Antibody recognition of a dodecin domain-containing protein

The target is a bacterial dodecin domain-containing protein: MVEKTIDLIGSSSTSIEDAVSLAVARAAVTISGIYHVELSDISAVVEDGLVSRWKVKIKATFPVKDRVHE

The starting antibody Fv, with VH and VL each numbered sequentially, is: VH: QVQLVQSGAEVKKPGASVKVSCKASGYTFTSYAINWMRQAPGQGLEWMGWIDPDNGDTTYADKFQGRVTFTLDTSISTAYMELSRLRSDDTAVYYCARDPDEDYGFILEYWGQGTLVTVSS VL: DVVMTQSPLSLPVTLGQPASISCRSSQSSEAALGVNLLHWYLQKPGQSPQLLIYLASRRASGVPDRFSGSGSGTDFTLKISRVEAEDVGVYYCMQIGPGSATFGQGTKLEIK

Co-folded model of the target and the binder:
Amino acid sequence: MVEKTIDLIGSSSTSIEDAVSLAVARAAVTISGIYHVELSDISAVVEDGLVSRWKVKIKATFPVKDRVHE
Amino acid sequence: QVQLVQSGAEVKKPGASVKVSCKASGYTFTSYAINWMRQAPGQGLEWMGWIDPDNGDTTYADKFQGRVTFTLDTSISTAYMELSRLRSDDTAVYYCARDPDEDYGFILEYWGQGTLVTVSS
Amino acid sequence: DVVMTQSPLSLPVTLGQPASISCRSSQSSEAALGVNLLHWYLQKPGQSPQLLIYLASRRASGVPDRFSGSGSGTDFTLKISRVEAEDVGVYYCMQIGPGSATFGQGTKLEIK
């Protein structure tokens, strides 16, 4: 089994968890079999002294199939 | 205020083609995927596919592969859906839709008003 | 091919009473971290569909808290705690997979 990792940024005005979930959702639109997610960076956008958005960078890991029926 | 405004209703004969437009405003057009759906009269929603405006990549649902083409004109922030070799069962309202945020696909918060395409002999 | 099955297909409800709509998929909607790629839409009479619930349980902006979603894997439920007249329309679940999306056949909610 060959594995591949991609980096994605999730963003949410609600929470860090929501930002992670949206990043996973974005990856899963095109990628099947994601089995590991690493959170590599968490940051916040601040406007008028308040957090307006959470941003999270994830590394999603998934198998690369070498046959159609796998 | 995100808006998707579609072209007007069309009447076509079997065997013809139709091209529906979807003009976007209120956001950066190239940052969000456009999905196409349809709904036959009295029936449910059916996903037709999507186009990535950043690079022009397309995905078509298996049912429409070979008959549908999605294109863009980024200079006027417009997406197009062309369906060829029309049949009477292609009579439907066709919708374009877009994500709520630039990072997310297939969470379809913003929808066009719909375009009725009628295919009749 | 993913098959999405909604039940009931027709749902007459008395105003102020709860309603529950089921959506079952032939394939799991679950991605990593328990994220389920399953969304709910309402199409009110004469209107375009509108997003209600995303990722199985999260309410879209502006959606009243009487709407809630639950479920995972292949079985999902949309609940309305107290049905109001404005809730009339057809409810659709939608599952996302790699390079694909599939709608359920719809549930028509009516006030009886």

All structures here are computed rather than measured, as is each verdict on whether a change helps binding, harms it or leaves it alone.

The first design combines VL R58Q + I96L, in CDR-L2 and CDR-L3. The starting Fv, which serves as the template, cannot be placed reliably on the target, so its contacts are unknown. The pair is predicted to impair binding. Removing a positive charge and reshaping an aliphatic side chain leaves the placement uncertain, and no contact can explain the loss.

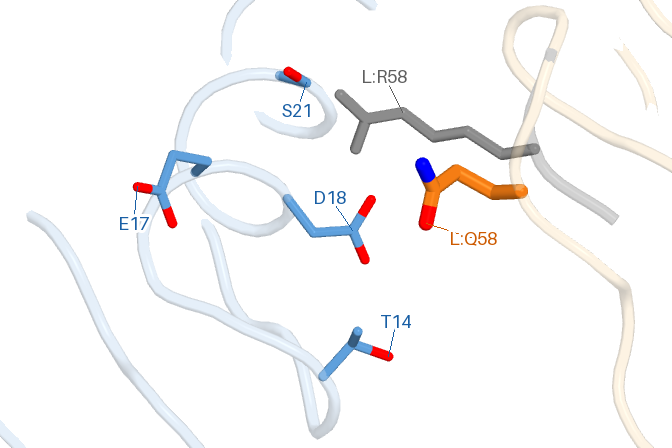
VL R58Q near target Glu17, Asp18 and Ser21, with the old side chain gray, the new one orange and target residues blue. Dashes in these pictures mark polar contacts in a single prediction; the text counts only contacts that most of the models share.

VH F106D + VL G97F trades a ring for an acid in CDR-H3 and adds a ring to CDR-L3, at positions with no known partners. This design is a poorer predicted binder. It also lacks a dependable pose, and the effects of new charge and new bulk cannot be separated.

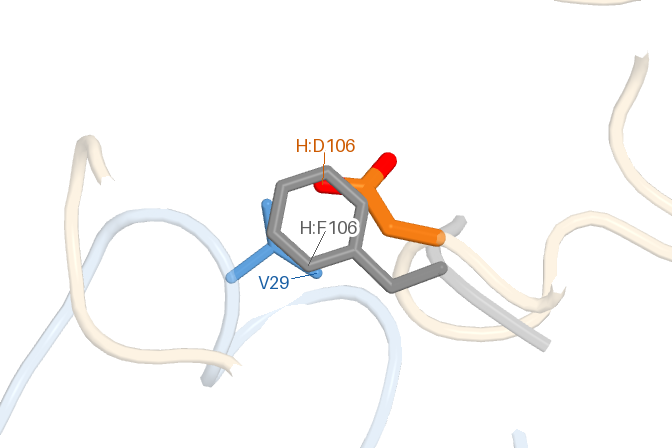
VH F106D beside target Val29.

VH F106L + VL V35R keeps the CDR-H3 position hydrophobic and puts a long, charged side chain into CDR-L1, again with no earlier contacts to go by. The combination is expected to reduce affinity. No clear binding mode emerges to show why.

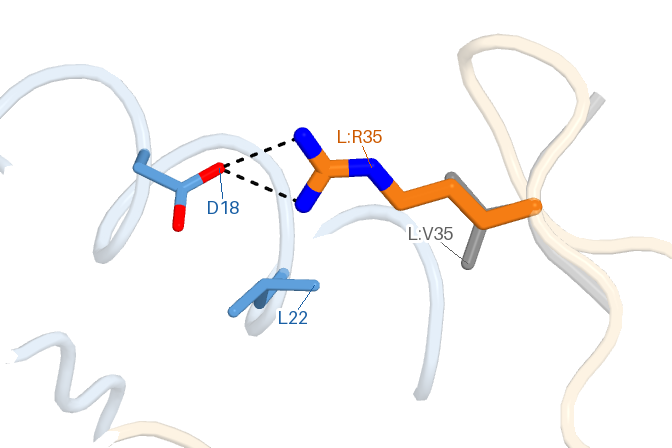
VL V35R near target Asp18 and Leu22, with the old binder superposed on the new pose.

VL Y54I + R58G replaces a framework tyrosine and strips the side chain from the CDR-L2 arginine, neither of which has an assignable partner. Binding is predicted to be impaired. Two side chains capable of hydrogen bonding are gone, but the complex remains too uncertain to say whether that is the cause.

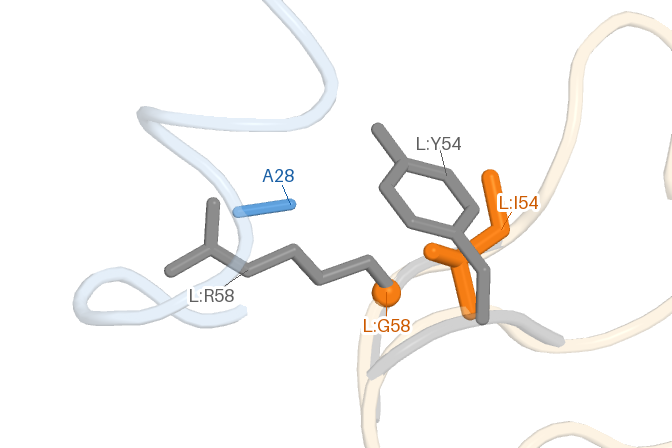
VL Y54I + R58G with target Ala28, the old binder overlaid on the new pose.

VH Y104G removes a large ring of unknown role from CDR-H3. Predicted affinity stays about the same, and the starting Fv remains the template. The pose is still unsettled, and the tyrosine seems to offer little net benefit in this setting.

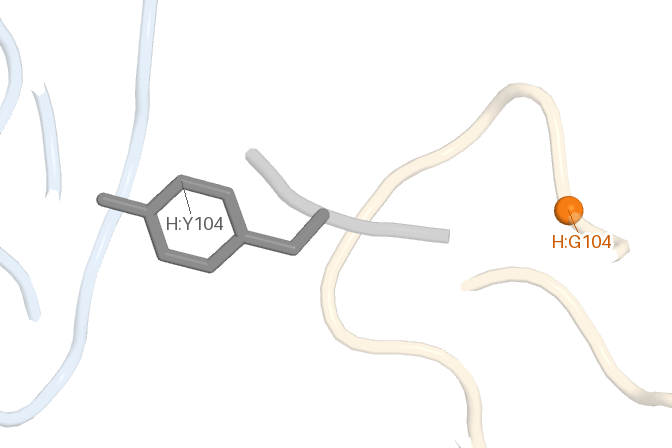
VH Y104G, with the old binder superposed on the new pose and no target residue near enough to draw.

VH D54G + D103N removes an acid from each of CDR-H2 and CDR-H3, both without defined contacts. The pair is expected to enhance affinity, and this design becomes the template. The Fv now takes a credible position, in which VH Asn103 grazes target Arg26 and VH Gly54 makes no lasting contact. Shedding negative charge may ease the approach to a surface bearing target Glu17 and Asp18, although neither change can be credited alone.

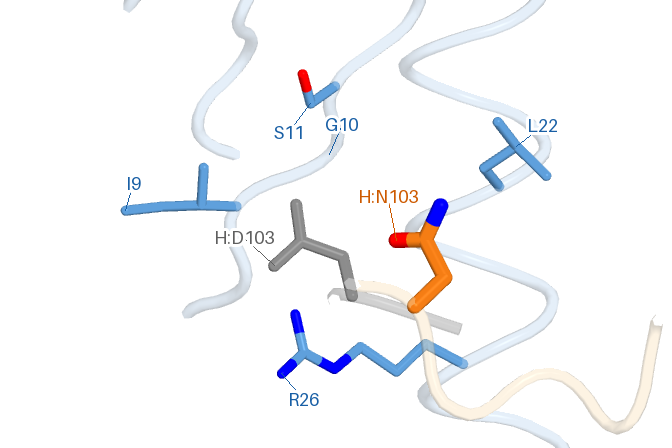
VH D103N among target Gly10, Ser11, Leu22 and Arg26.

VL R58L replaces an arginine that lies against target Asp18, forms a salt bridge with it and hydrogen bonds to target Ser21. The result is a much poorer predicted binder, and the defined pose disappears. Leucine can supply neither the charge nor the hydrogen bond, which suggests that these polar links anchor CDR-L2 to the target helix.

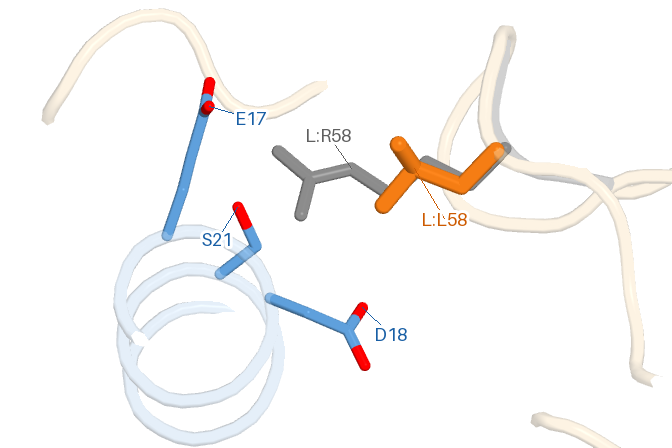
VL R58L facing target Glu17, Asp18 and Ser21.

VH G105A + VL G97M gives side chains to two glycines. The first, in CDR-H3, brushes target Val29, while the second, in CDR-L3, lightly meets target Ala28 and Val29. The pair is predicted to improve binding and is carried forward. VH Ala105 rests on target Ala25, whereas VL Met97 only skims Val29. Nearby, VH Asp101 gains a salt bridge to target Arg53, and VH Asn103 meets target Leu22 and hydrogen bonds to the backbone of target Ser11. Alanine may steady CDR-H3 in a useful shape, though a contribution from the methionine cannot be excluded.

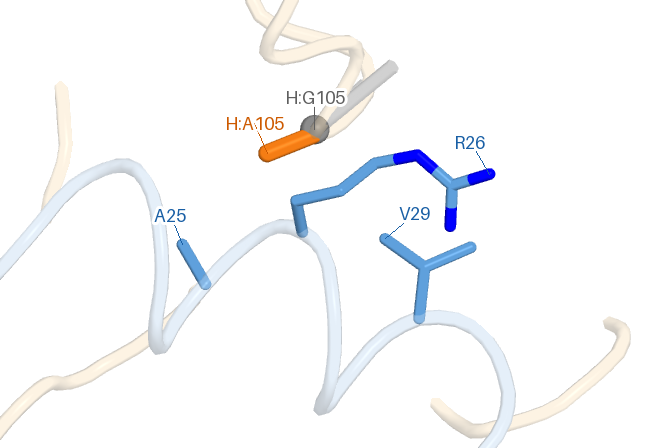
VH G105A beside target Ala25, Arg26 and Val29.

VL Y54R changes the framework tyrosine, which hydrogen bonds to target Asp18 and lies against both Asp18 and Leu22. Affinity is expected to rise, and the arginine joins the template. It forms a salt bridge with Asp18, while VL Leu55 loses contact with target Ala25. A complementary charge at this acidic end of the helix appears to be worth more than the packing given up.

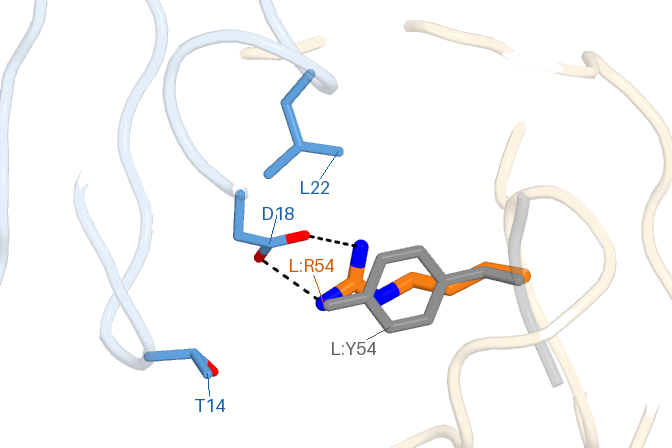
VL Y54R near target Thr14, Asp18 and Leu22.

VH W50L + VL V35H alters a CDR-H2 tryptophan that just reaches target Thr30 and a CDR-L1 valine seated on target Ser21 and Val24. The pair is predicted to impair binding severely, and no reliable pose survives. The larger, more polar histidine may fit poorly against the helix, or the tryptophan may be needed to support the binding loops.

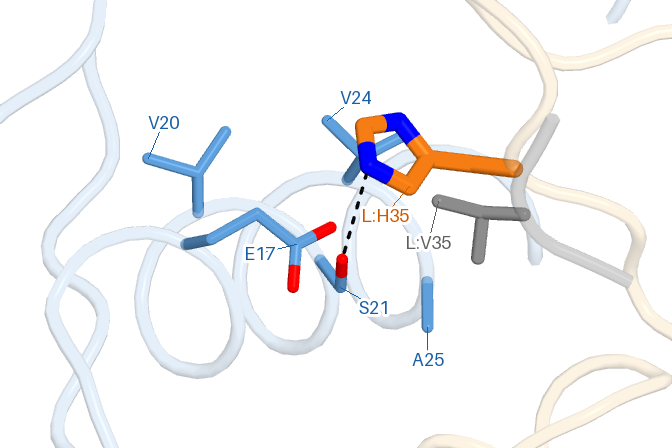
VL V35H near target Val20, Ser21, Val24 and Ala25.

VL V35M changes only the valine that meets target Ser21 and Val24. It is expected to reduce affinity sharply. Methionine keeps both partners and adds target Ala25, so the contacts do not account for the loss. One possibility is that the site suits a short, branched side chain better than a long one that must give up flexibility to fit.

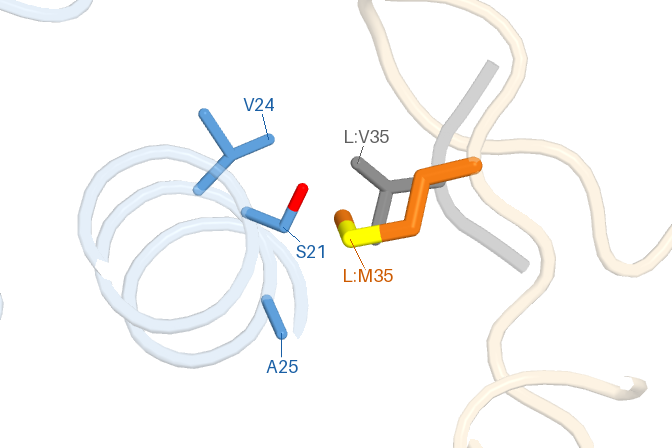
VL V35M against target Ser21, Val24 and Ala25.

VH N103D + VL V35A shrinks the same valine and restores an acid in CDR-H3, where the asparagine touches target Gly10 and Leu22 and hydrogen bonds to the Ser11 backbone. This is a far poorer predicted binder, with no trustworthy placement. Aspartate lacks the amide's hydrogen bond donor, and alanine may leave a gap over target Val24. Either could be responsible.

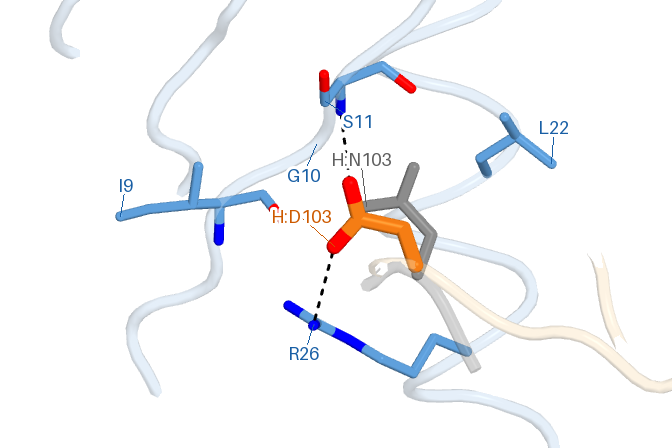
VH N103D among target Gly10, Ser11, Leu22 and Arg26.

VL R54F puts an uncharged ring in place of the arginine paired with target Asp18. The change is predicted to impair binding. Phenylalanine finds no stable partner, and VL Arg58 loses a salt bridge to target Glu17. VL Leu37 and Leu55 gain packing against target Val29 and Ala25, respectively, but this apparently cannot repay the lost charge pairs.

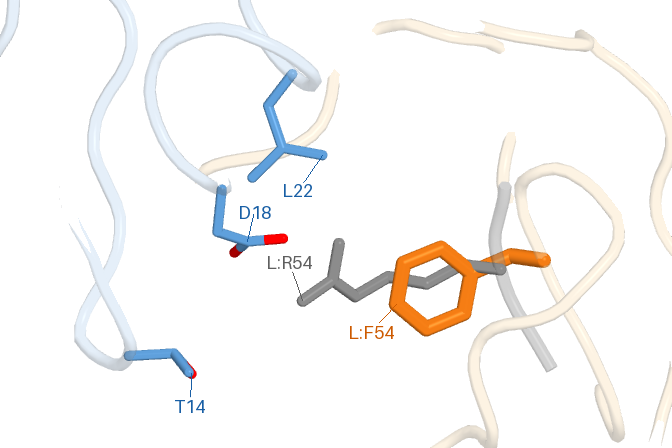
VL R54F near target Thr14, Asp18 and Leu22.

VH Y104Q + F106L replaces two CDR-H3 rings, the tyrosine lying against target Arg26 and the phenylalanine against target Val29. The design is a better predicted binder and becomes the template. VH Gln104 hydrogen bonds to Arg26 through its own backbone, and VH Leu106 keeps the Val29 contact. Slimmer side chains may let the loop settle more comfortably, though their shares are unknown. VH F106L also appeared in an earlier, unfavorable pair, a reminder that a pair's outcome need not apply to each member.

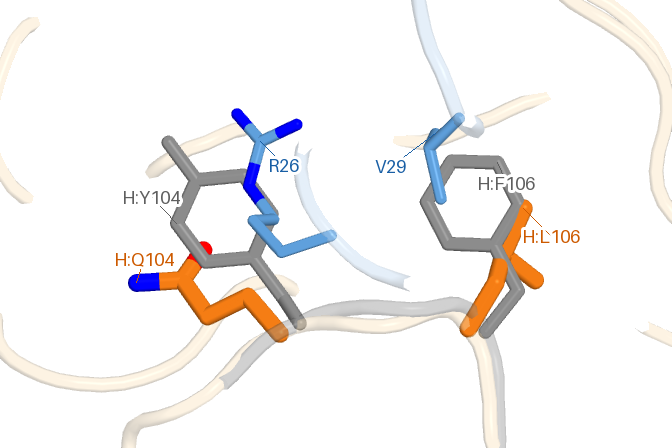
VH Y104Q + F106L beside target Arg26 and Val29.

VH I107L + VL L55F changes a CDR-H3 isoleucine at the fringe of target Leu22 and a CDR-L2 leucine resting on target Ser21 and Leu22. Affinity is expected to fall. VH Leu107 remains marginal, while VL Phe55 extends its reach to target Ala25. Other VL contacts shift: Ala32 moves from target Ile34 to Val37, Arg58 leans on target Glu17, and Leu37 and Pro98 lose target Ala28 and Thr30, respectively. The bulkier ring may nudge VL out of its fit.

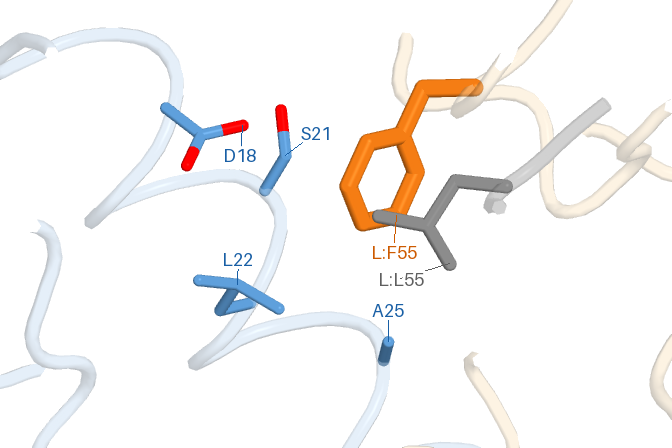
VL L55F against target Ser21, Leu22 and Ala25.

VH N103D + VL L33F replaces the asparagine, which now touches target Ser11 and Leu22 and still bonds to the Ser11 backbone, along with a CDR-L1 leucine on target Val37. The pair is expected to reduce affinity greatly. VH Asp103 exchanges those contacts for a salt bridge with target Arg26, and VL Phe33 covers target His36 as well as Val37. Both designs that restore this aspartate fare badly, hinting that the link to Ser11 matters more than a new charge pair, but neither isolates it.

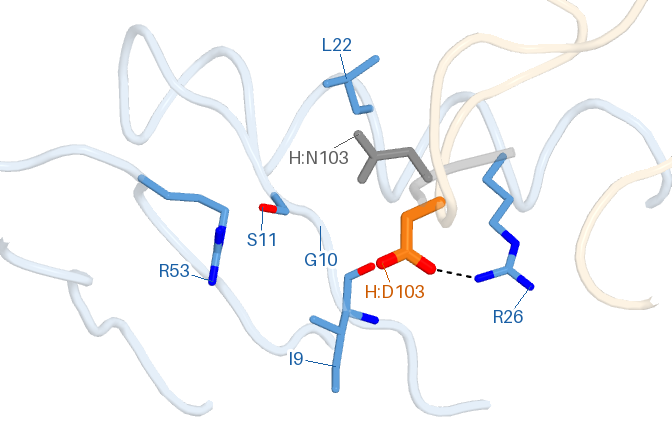
VH N103D with target Ser11, Leu22, Arg26 and Arg53.

VL A32V + R54Y enlarges a CDR-L1 alanine that touches target Ile34 and returns the arginine paired with target Asp18 to tyrosine. Predicted binding is strongly impaired. VL Val32 reaches target Val24 as well as Ile34, and VL Tyr54 recovers its hydrogen bond to Asp18 and its packing against Asp18 and Leu22. The missing salt bridge probably explains part of the loss, and crowding by valine may add to it.

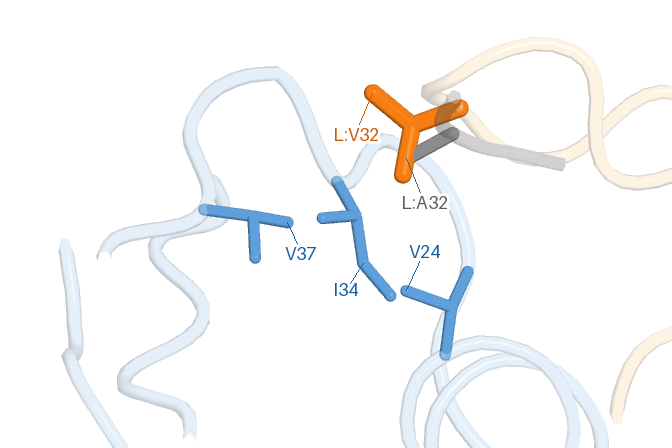
VL A32V among target Val24, Ile34 and Val37.

VH A105V + VL R54Y makes the same reversion opposite target Asp18 and enlarges the CDR-H3 alanine that sits on target Ala25. It too is a much poorer predicted binder. VH Val105 spreads across target Leu22, Ala25 and Arg26, while the tyrosine again offers a hydrogen bond and packing in place of the salt bridge. The wider contact does not compensate, and valine may even hold the loop away from the helix, though its own effect is unresolved.

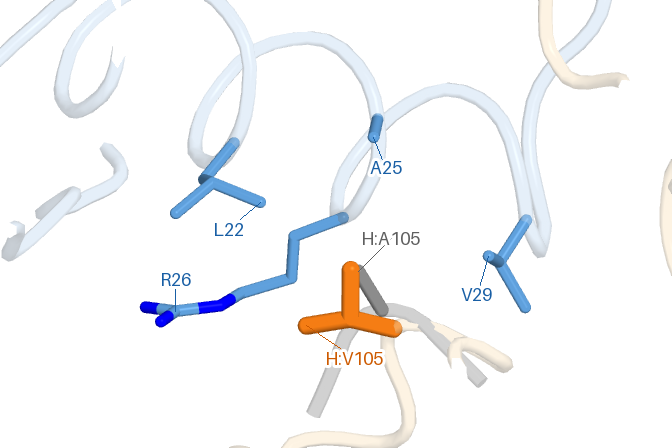
VH A105V against target Leu22, Ala25, Arg26 and Val29.

The best design overall is the template established by VH Y104Q + F106L. It carries VH D54G + D103N + Y104Q + G105A + F106L and VL Y54R + G97M, has a confidently modelled interface, and is a far better predicted binder than the starting Fv.

Its sequence is: VH: QVQLVQSGAEVKKPGASVKVSCKASGYTFTSYAINWMRQAPGQGLEWMGWIDPGNGDTTYADKFQGRVTFTLDTSISTAYMELSRLRSDDTAVYYCARDPDENQALILEYWGQGTLVTVSS VL: DVVMTQSPLSLPVTLGQPASISCRSSQSSEAALGVNLLHWYLQKPGQSPQLLIRLASRRASGVPDRFSGSGSGTDFTLKISRVEAEDVGVYYCMQIMPGSATFGQGTKLEIK

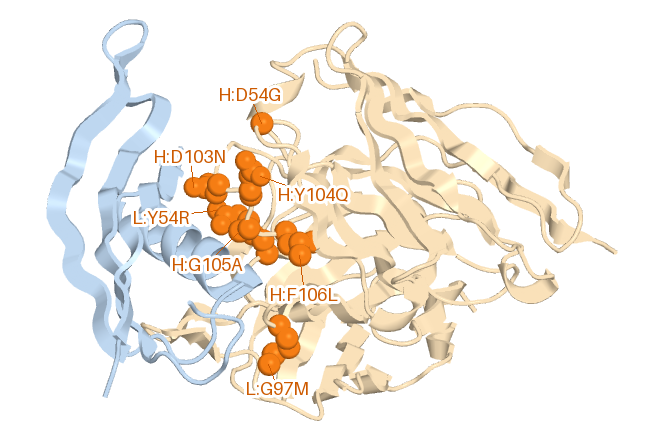
The whole final complex, with the target pale blue, the binder pale orange and side chains that differ from the start as orange spheres.

The predictions favor a binder that meets the acidic end of the target helix with positive charge. VL Arg54 pairs with target Asp18, and VL Arg58 engages target Glu17, Asp18 and Ser21. On the neighboring strands, the VH acids Asp101 and Glu102 pair with target Arg53, while a neutral amide seems preferred at VH 103, where it bonds to the backbone of target Ser11.

Along the rest of the helix, the models favor modest aliphatic side chains: VL Val35 on target Ser21 and Val24, VL Leu55 on Ser21 and Leu22, VL Leu37 on Ala25 and Ala28, VH Ala105 on Ala25, and VH Leu106 and VL Ile96 on Val29. The backbones of VH Gln104 and VL Gly99 add hydrogen bonds to target Arg26 and Val29. At the helix end and beyond, VL Pro98 covers target Thr30 to Ser32, and VL Ala32 and Leu33 meet target Ile34 and Val37.

The predictions argue most clearly against neutralizing either VL arginine or lengthening VL Val35. With less certainty, because the changes come in pairs, they disfavor an acid at VH 103, loss of VH Trp50, and extra bulk at VH 105 or VL 32, 33 and 55. Against this surface, matched charges and compact side chains are expected to serve better than larger residues that simply touch more of the target.